# Tuning a minibinder against QueH

Epoxyqueuosine reductase QueH is a bacterial enzyme that completes the synthesis of the tRNA nucleoside queuosine. The site considered here spans loops and helices, including a lysine-rich stretch, with polar and hydrophobic side chains nearby.

Target sequence: MMQNANYYQMMERQIAEFDSENTQCGRKKLLLHCCCAPCSSHCLSVLAEHFDITAYFYNPNITDYDEYIKRFRELDRFVHEVYVEGVDVELAEYEPQVFLDMAKGREDLPERGLRCYDCYKLRLEKSAIHAKKNEYDVFTTTLSISPHKNADWLNEIGAEMSRKYDIDYLFSDFKKKNGYKHSIELSKEYGLYRQNFCGCEFSRRAAELRDEKINKNIE

Starting binder, 64 residues forming three helices: PVDPNDPDYEEFIEERDDLLQEILDSGNKKLYKYYKDKFNEMMEETPDLEEVELVLYEAMDLVL

In silico complex, binder last:
């Protein structure tokens, strides 16, 4: 029952509703939580036709500062190369200690488990608060493009934040309808830095183990 | 086995076949056989399409 939601279709219905409102009052403002340039590239291709967008870079899970800044600079470059207007970029405060405090005592939990659930919540809650405070009409996240992230959890958290902070949430599952493939194609076209881990040390270790397994089987 | 009535089943099949064709077109016959066999095996062994989709997306990362 819980797994039967079609978040992509729900998003399309919401966009149609926002579009009908735009004809009288100008375009709605959307805050897009962004984790990296590749993920954002496809998501923006879907959303920028319908909204004025801020690509909001808030990722406390990226505790390696050089990685954090590298991902931000790639996002900033992509947006400025592709969009003359209608999309801007905002770098949020760098708060790695927020992630580290949450992860304390959860180091041994599996990837895509409760540590990751709380990591999504950190990012979506900050995004909802920021969107409400700065009078955005709606917020969403690029995170649903990732195969390693639970779309049900992301959309449930988004709906919870929508109720808690009185701000609309746009449902999403950006990997669907060839979205993940398109993000790879755009990354190749624009020479974007693609990474194979979400950003934290736990995701890096998991990605290393997957790569070792794949390389062994294809050699 | 994966349930063919899963609402994402047809989309997965199309994406899988497209990826396998791209691997074949690239000339990497070893990789083609690896993923072809991997998908066939997993689709028989698990009811969870999402597990098979993870392999598809990981293969896309490697190939595309």
């Amino acid at each position: 029952m819980m797994q039967n939601a079609n978040y992509y279709q729900m998003m399309e219905r919401q966009i149609a509703e926002f579009d009908s409102e735009n004809t009288q009052c100008g375009r709605k403002k959307l805050l897009l939580h962004c984790c990296c340039a590749p993920c954002s590239s496809h998501c923006l291709s879907v959303l920028a036709e319908h909204f004025d967008i801020t690509a909001y870079f808030y990722n406390p899970n990226i505790t390696d500062y050089d990685e954090y800044i590298k991902r931000f600079r790639e996002l900033d470059r992509f947006v400025h190369e592709v969009y003359v207007e209608g999309v801007d970029v905002e770098l949020a405060e760098y708060e790695p200690q927020v992630f580290l405090d949450m992860a304390k005592g959860r180091e041994d939990l599996p990837e895509r488990g409760l540590r990751c659930y709380d990591c999504y919540k950190l990012r979506l809650e900050k995004s909802a608060i920021h969107a409400k405070k700065n009078e955005y009409d709606v917020f969403t996240t690029t995170l649903s493009i990732s195969p390693h992230k639970n779309a049900d959890w992301l959309n449930e958290i988004g709906a919870e934040m929508s109720r808690k902070y009185d701000i609309d949430y746009l449902f999403s599952d950006f990997k669907k309808k060839n979205g993940y493939k398109h993000s790879i194609e755009l990354s190749k076209e624009y020479g974007l830095y693609r990474q194979n881990f979400c950003g934290c040390e736990f995701s890096r270790r998991a990605a290393e183990l997957r790569d070792e397994k794949i390389n062994k089987n294809i050699e | 086995p994966v349930d063919p009535n899963d609402p994402d089943y047809e989309e997965f099949i199309e994406e899988r076949d497209d990826l396998l064709q791209e691997i074949l077109d690239s000339g990497n016959k070893k990789l083609y056989k690896y993923y072809k066999d991997k998908f066939n095996e997993m689709m028989e062994e698990t009811p969870d399409l999402e597990e098979v989709e993870l392999v598809l997306y990981e293969a896309m990362d490697l190939v595309l």

Every structure and binding outcome here was computed, not measured. Each variant was made from, and compared with, the best design so far, called the parent.

## 1. K30R

Predicted affinity after K30R stayed about level with the parent's. Neither lysine nor arginine at this position in the binder's second helix touched the target consistently, which may explain the indifference. The parent was kept.

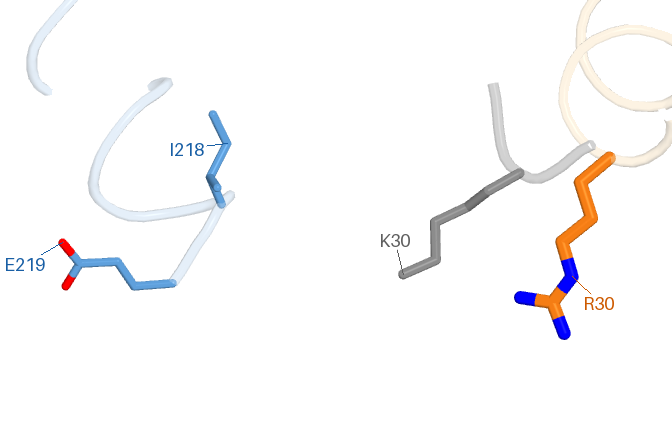
K30R near target Ile218 and Glu219, with the old side chain gray, the new one orange and target residues blue. In every panel, a dashed line is a polar contact in that particular model; some don't hold up in repeat predictions, and the text doesn't count them.

## 2. Y35W and L54P

Y35W with L54P was a predicted step back. In the binder's second helix, Trp35 only grazed target Ile214, while in the third, Pro54 lost leucine's packing against target Pro147. Proline can also disrupt a helix, though neither mutation was tested alone.

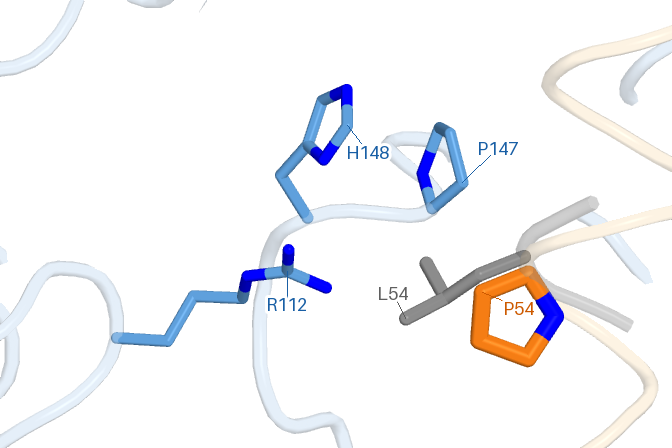
L54P beside target Arg112, Pro147 and His148.

## 3. E22H and D61A

According to the prediction, the E22H and D61A variant bound worse than the parent. Binder Asp61, in the third helix, had packed against and hydrogen-bonded to target Tyr180 while forming a salt bridge with Arg194. Alanine barely reached either. In the first helix, His22 gave up a salt bridge to target Lys181, so either loss could have contributed.

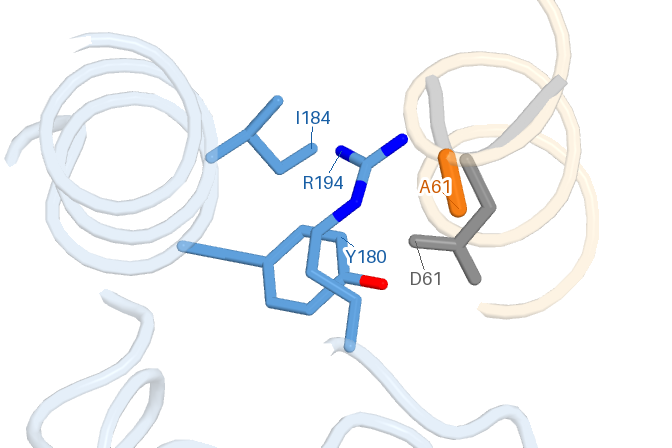
D61A with target Tyr180, Ile184 and Arg194.

## 4. E11L

With E11L, the modelled association seemed to deteriorate. Glu11, in the binder's first helix, had rested against target Lys177 and hydrogen-bonded to its backbone. Leucine's side chain cannot make that bond and merely brushed target Asn178, suggesting that this spot needs a suitable polar group.

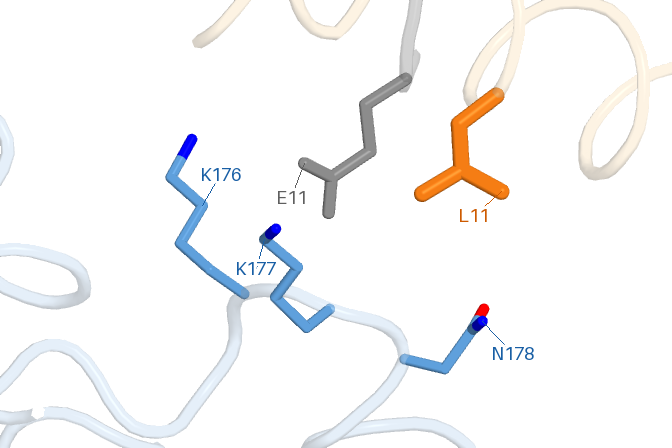
E11L by target Lys176, Lys177 and Asn178.

## 5. E15D and D61S

Predicted affinity fell after E15D and D61S. Binder position 15 stayed in faint contact with target Asn178. Ser61, though polar, reproduced neither the hydrogen bond to target Tyr180 nor the salt bridge to Arg194, plausibly because it is short and uncharged.

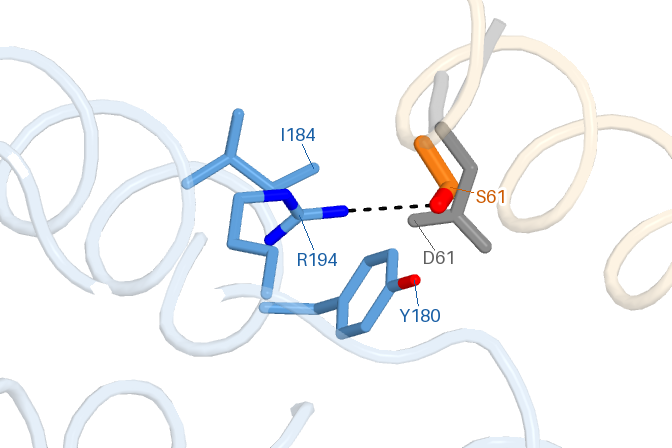
D61S with target Tyr180, Ile184 and Arg194.

## 6. Y57H

Y57H was a computed regression from the parent. Histidine in the binder's third helix lay against the same target residues as tyrosine: Pro147, Lys175 and Tyr180. Its smaller, more polar ring may have filled that space less well, but the contacts alone did not explain the drop.

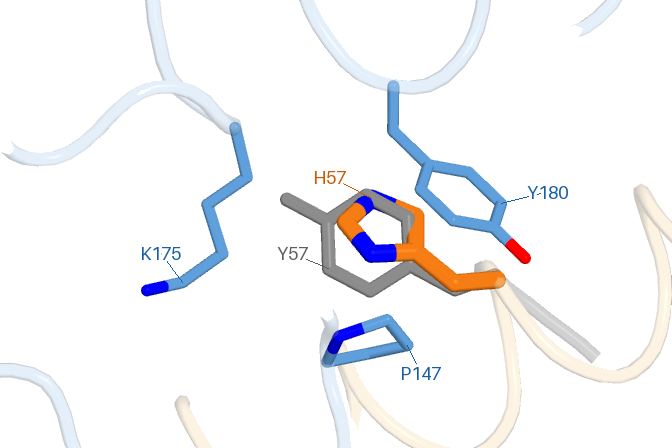
Y57H among target Pro147, Lys175 and Tyr180.

## 7. L62F

The L62F variant was predicted to bind less well. Near the end of the binder's third helix, leucine had skimmed target Ile214 and Ile218, whereas phenylalanine pressed against Asp211, Ile214 and Asn215. Binder Leu64 meanwhile lost its packing on target Lys181, so the added bulk may have disturbed the neighboring fit.

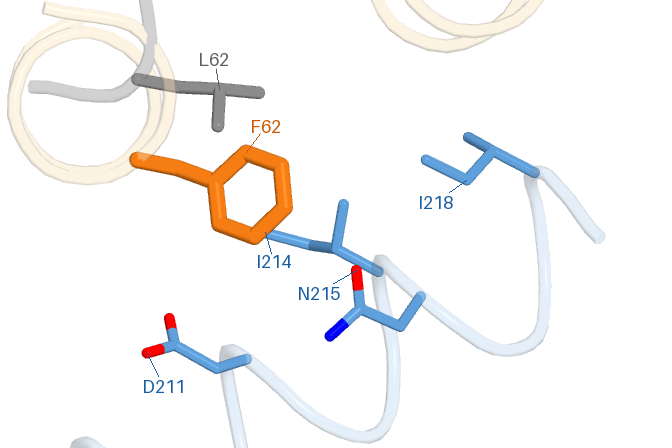
L62F beside target Asp211, Ile214, Asn215 and Ile218.

## 8. E15T and L64A

With E15T and L64A, predicted binding seemed to weaken. Binder Thr15 gained a hydrogen bond to target Asn178, but alanine at the binder's tail lost leucine's packing against target Lys181 and Ile184. Salt bridges to target Lys176 and Lys181 also disappeared. The new bonding around Asn178 apparently could not compensate.

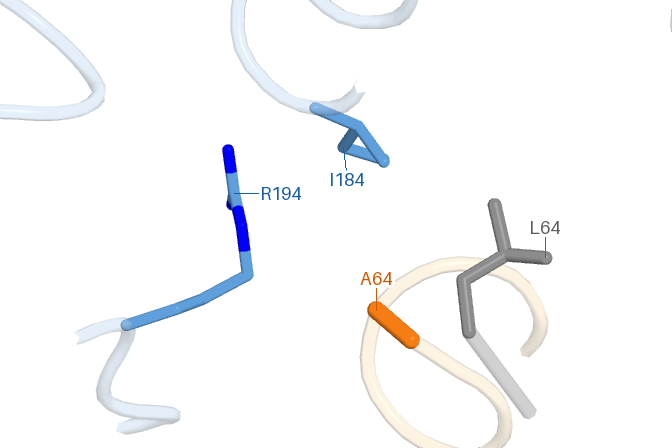
L64A near target Ile184 and Arg194, with the old binder laid onto the new pose.

## 9. D8E and Y57F

Computed affinity decreased following D8E and Y57F. Glu8, in the binder's first helix, kept the salt bridge to target Lys176, and Phe57 kept tyrosine's packing partners. The contacts left it unclear whether the longer acid or the missing hydroxyl mattered.

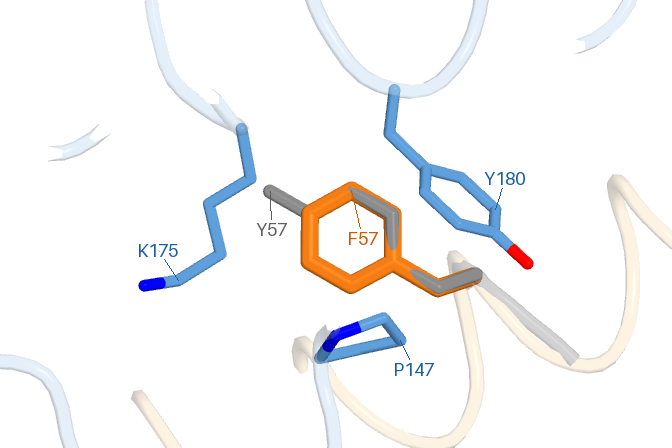
Y57F among target Pro147, Lys175 and Tyr180.

## 10. E11N and L64F

E11N with L64F was a predicted improvement and became the new parent. Binder Asn11 preserved the hydrogen bond to the backbone of target Lys177 with a shorter, neutral side chain. Phe64 packed against target Lys181 and Ile184, as leucine had, and its backbone gained a hydrogen bond to Lys188. Binder Asp18 also replaced Glu22 as the salt-bridge partner of target Lys181. The broader ring may suit this surface, but the credit belonged to the pair.

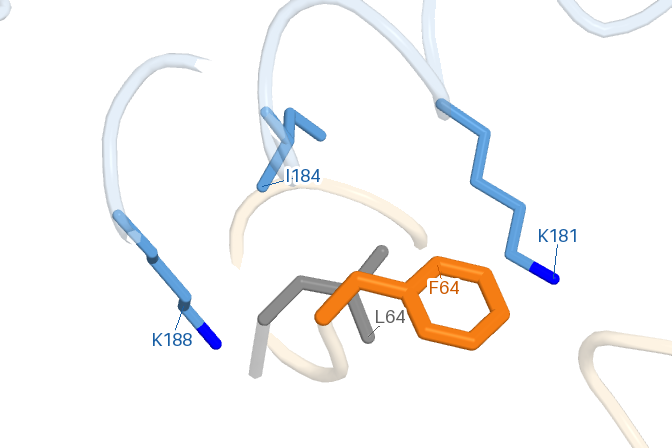
L64F with target Lys181, Ile184 and Lys188.

## 11. L54H and D61V

The prediction put the L54H and D61V variant below its new parent. Binder His54 left target Pro147 and just grazed Arg112. Val61 still leaned on target Tyr180 but made neither of aspartate's polar bonds, again suggesting a need for the carboxylate.

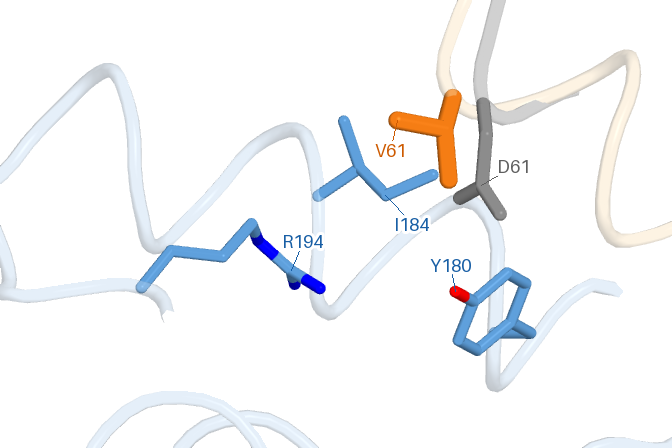
D61V with target Tyr180, Ile184 and Arg194.

## 12. L54K and M60I

With L54K and M60I, the modelled association seemed to hold, and the parent stayed. Ile60, in the binder's third helix, took over methionine's packing against target Tyr180 and Lys181. Lys54 had no lasting contact, so leucine's packing on target Pro147 may be dispensable, or was offset by new contacts from the binder's first helix.

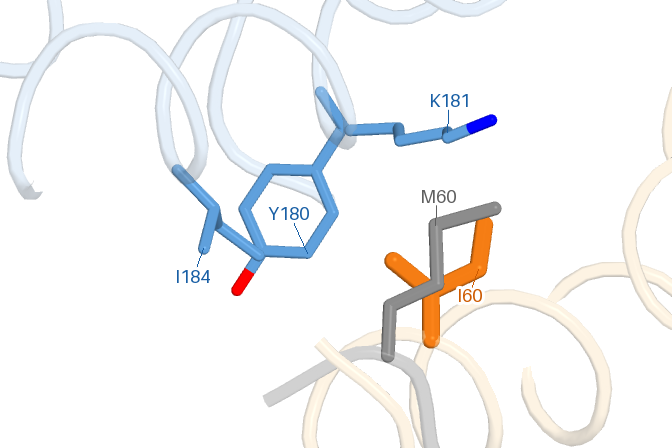
M60I beside target Tyr180, Lys181 and Ile184.

## 13. D8E and N11H

Predicted affinity dropped sharply after D8E and N11H. The binder shifted, with Glu8 losing target Lys176 and His11 losing the bond to the Lys177 backbone. Other salt bridges to target Lys176 and Lys181 broke too. Glu8 had kept its bridge in variant 9, so the histidine ring may fit this loop poorly, although it was never tested alone.

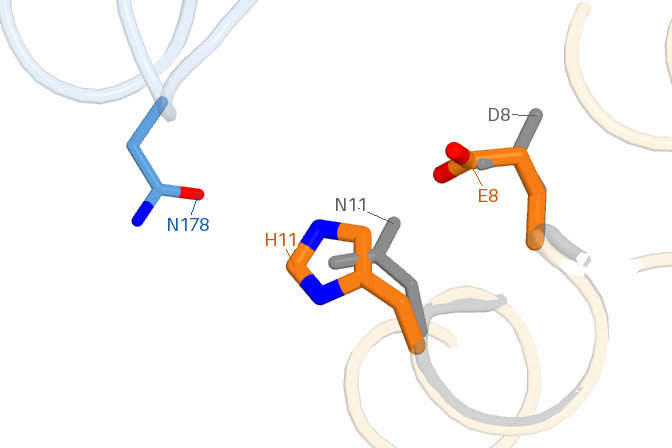
N11H and D8E near target Asn178, with the old binder laid onto the new pose.

## 14. Y57F and F64L

Y57F with F64L marked a predicted decline. Both binder positions kept their contacts, including the backbone bond to target Lys188, which therefore did not require phenylalanine. Elsewhere, binder Asn11 lost its bond to target Lys177, and binder Asp18 its bridge to Lys181. The mutations may have subtly changed how the binder sat.

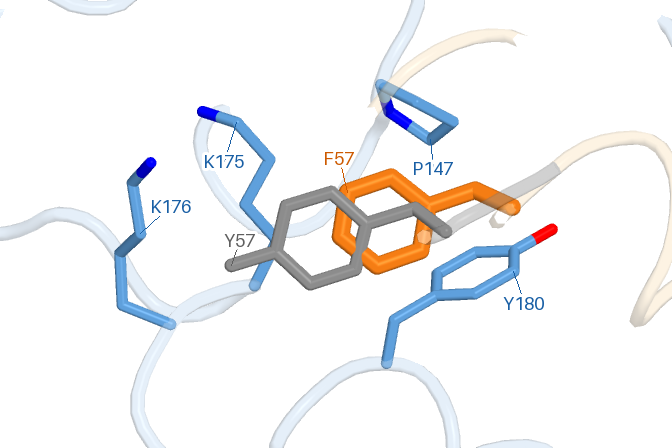
Y57F with target Pro147, Lys175, Lys176 and Tyr180.

## 15. P7V

According to the prediction, P7V bound better than the parent, and it was carried forward. In the loop before the binder's first helix, proline had packed against target Asn6, while valine packed against Asn4. Binder Glu15 gained a hydrogen bond to the backbone of target Lys177, and binder Leu54 added packing against His148. Removing proline's rigid ring may have let the helix settle more comfortably.

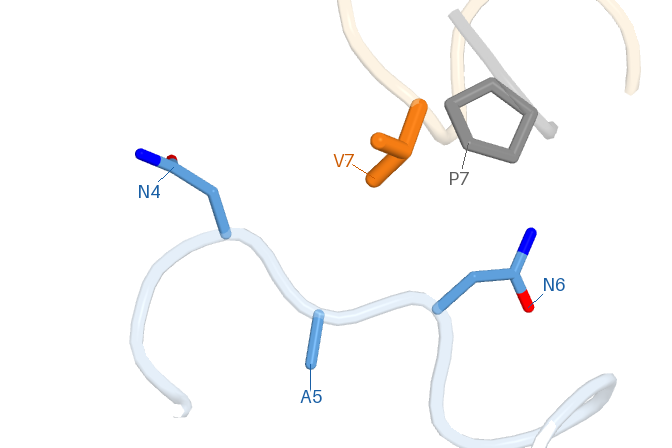
P7V beside target Asn4, Ala5 and Asn6.

## 16. N11E and F64L

With N11E and F64L, which restored the starting residues, predicted binding deteriorated steeply. Binder Glu11 still bonded to the backbone of target Lys177 but lacked asparagine's packing on Lys176, while Leu64 kept the tail's contacts. Binder Glu15 lost its bond to Lys177, and target Lys181 switched back from binder Asp18 to Glu22. This supported the pair from variant 10 without separating their contributions.

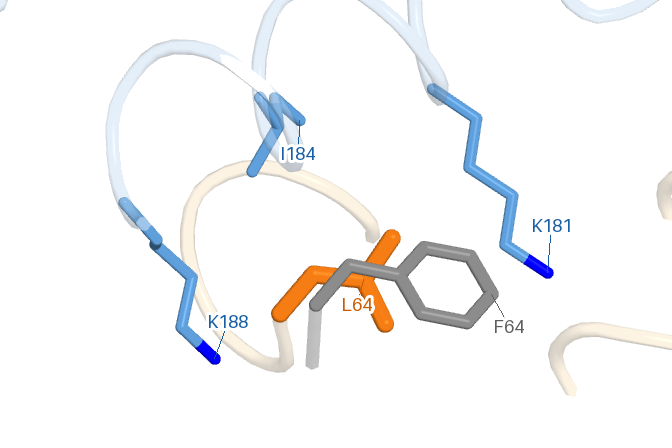
F64L with target Lys181, Ile184 and Lys188.

## 17. E53T and M60P

Computed affinity fell far below the parent's after E53T and M60P, and the binder could not be placed reliably. Binder Glu53 had formed a salt bridge with target Lys176, and Met60 had packed against Tyr180 and Lys181. Threonine lacks the charge and proline could kink the third helix, but both explanations remain inferences.

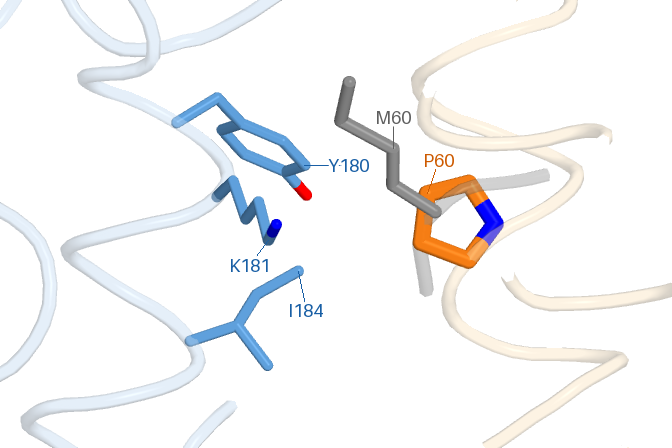
M60P near target Tyr180, Lys181 and Ile184, with the variant laid onto the earlier design's pose.

## What QueH wants from a binder

The best design was variant 15, carrying P7V, E11N and L64F. It was predicted to bind far better than the starting design, with a confidently modelled interface.

Final sequence: PVDPNDVDYENFIEERDDLLQEILDSGNKKLYKYYKDKFNEMMEETPDLEEVELVLYEAMDLVF

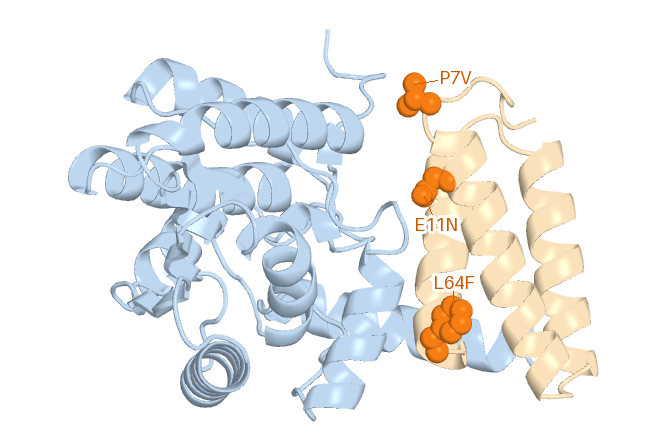
The final complex, with the target pale blue, the binder pale orange and side chains that differ from the start as orange spheres.

Along the binder's first helix, the predictions favored acids facing lysines: Asp8 toward target Lys176 and Asp18 toward Lys181. They also favored compact, polar Asn11, which joined Glu15 in bonding to the target loop's backbone, and valine over proline at position 7.

On the binder's third helix, they favored Tyr57 against target Pro147, Lys175 and Tyr180, and a hydrophobic methionine or perhaps isoleucine at 60. Asp61 engaged target Tyr180 and Arg194, while binder Glu53 and Glu58 paired with target Lys176 and Arg210. At the tail, Phe64 covered target Lys181 and Ile184, and was favored together with Asn11.

The predictions argued against leucine at binder position 11, histidine at 57 and phenylalanine at 62. From combined mutations, they also cautioned against losing the acid at 61, lengthening Asp8, putting histidine at 11 or phenylalanine at 57, shrinking residue 64, and placing proline within the third helix.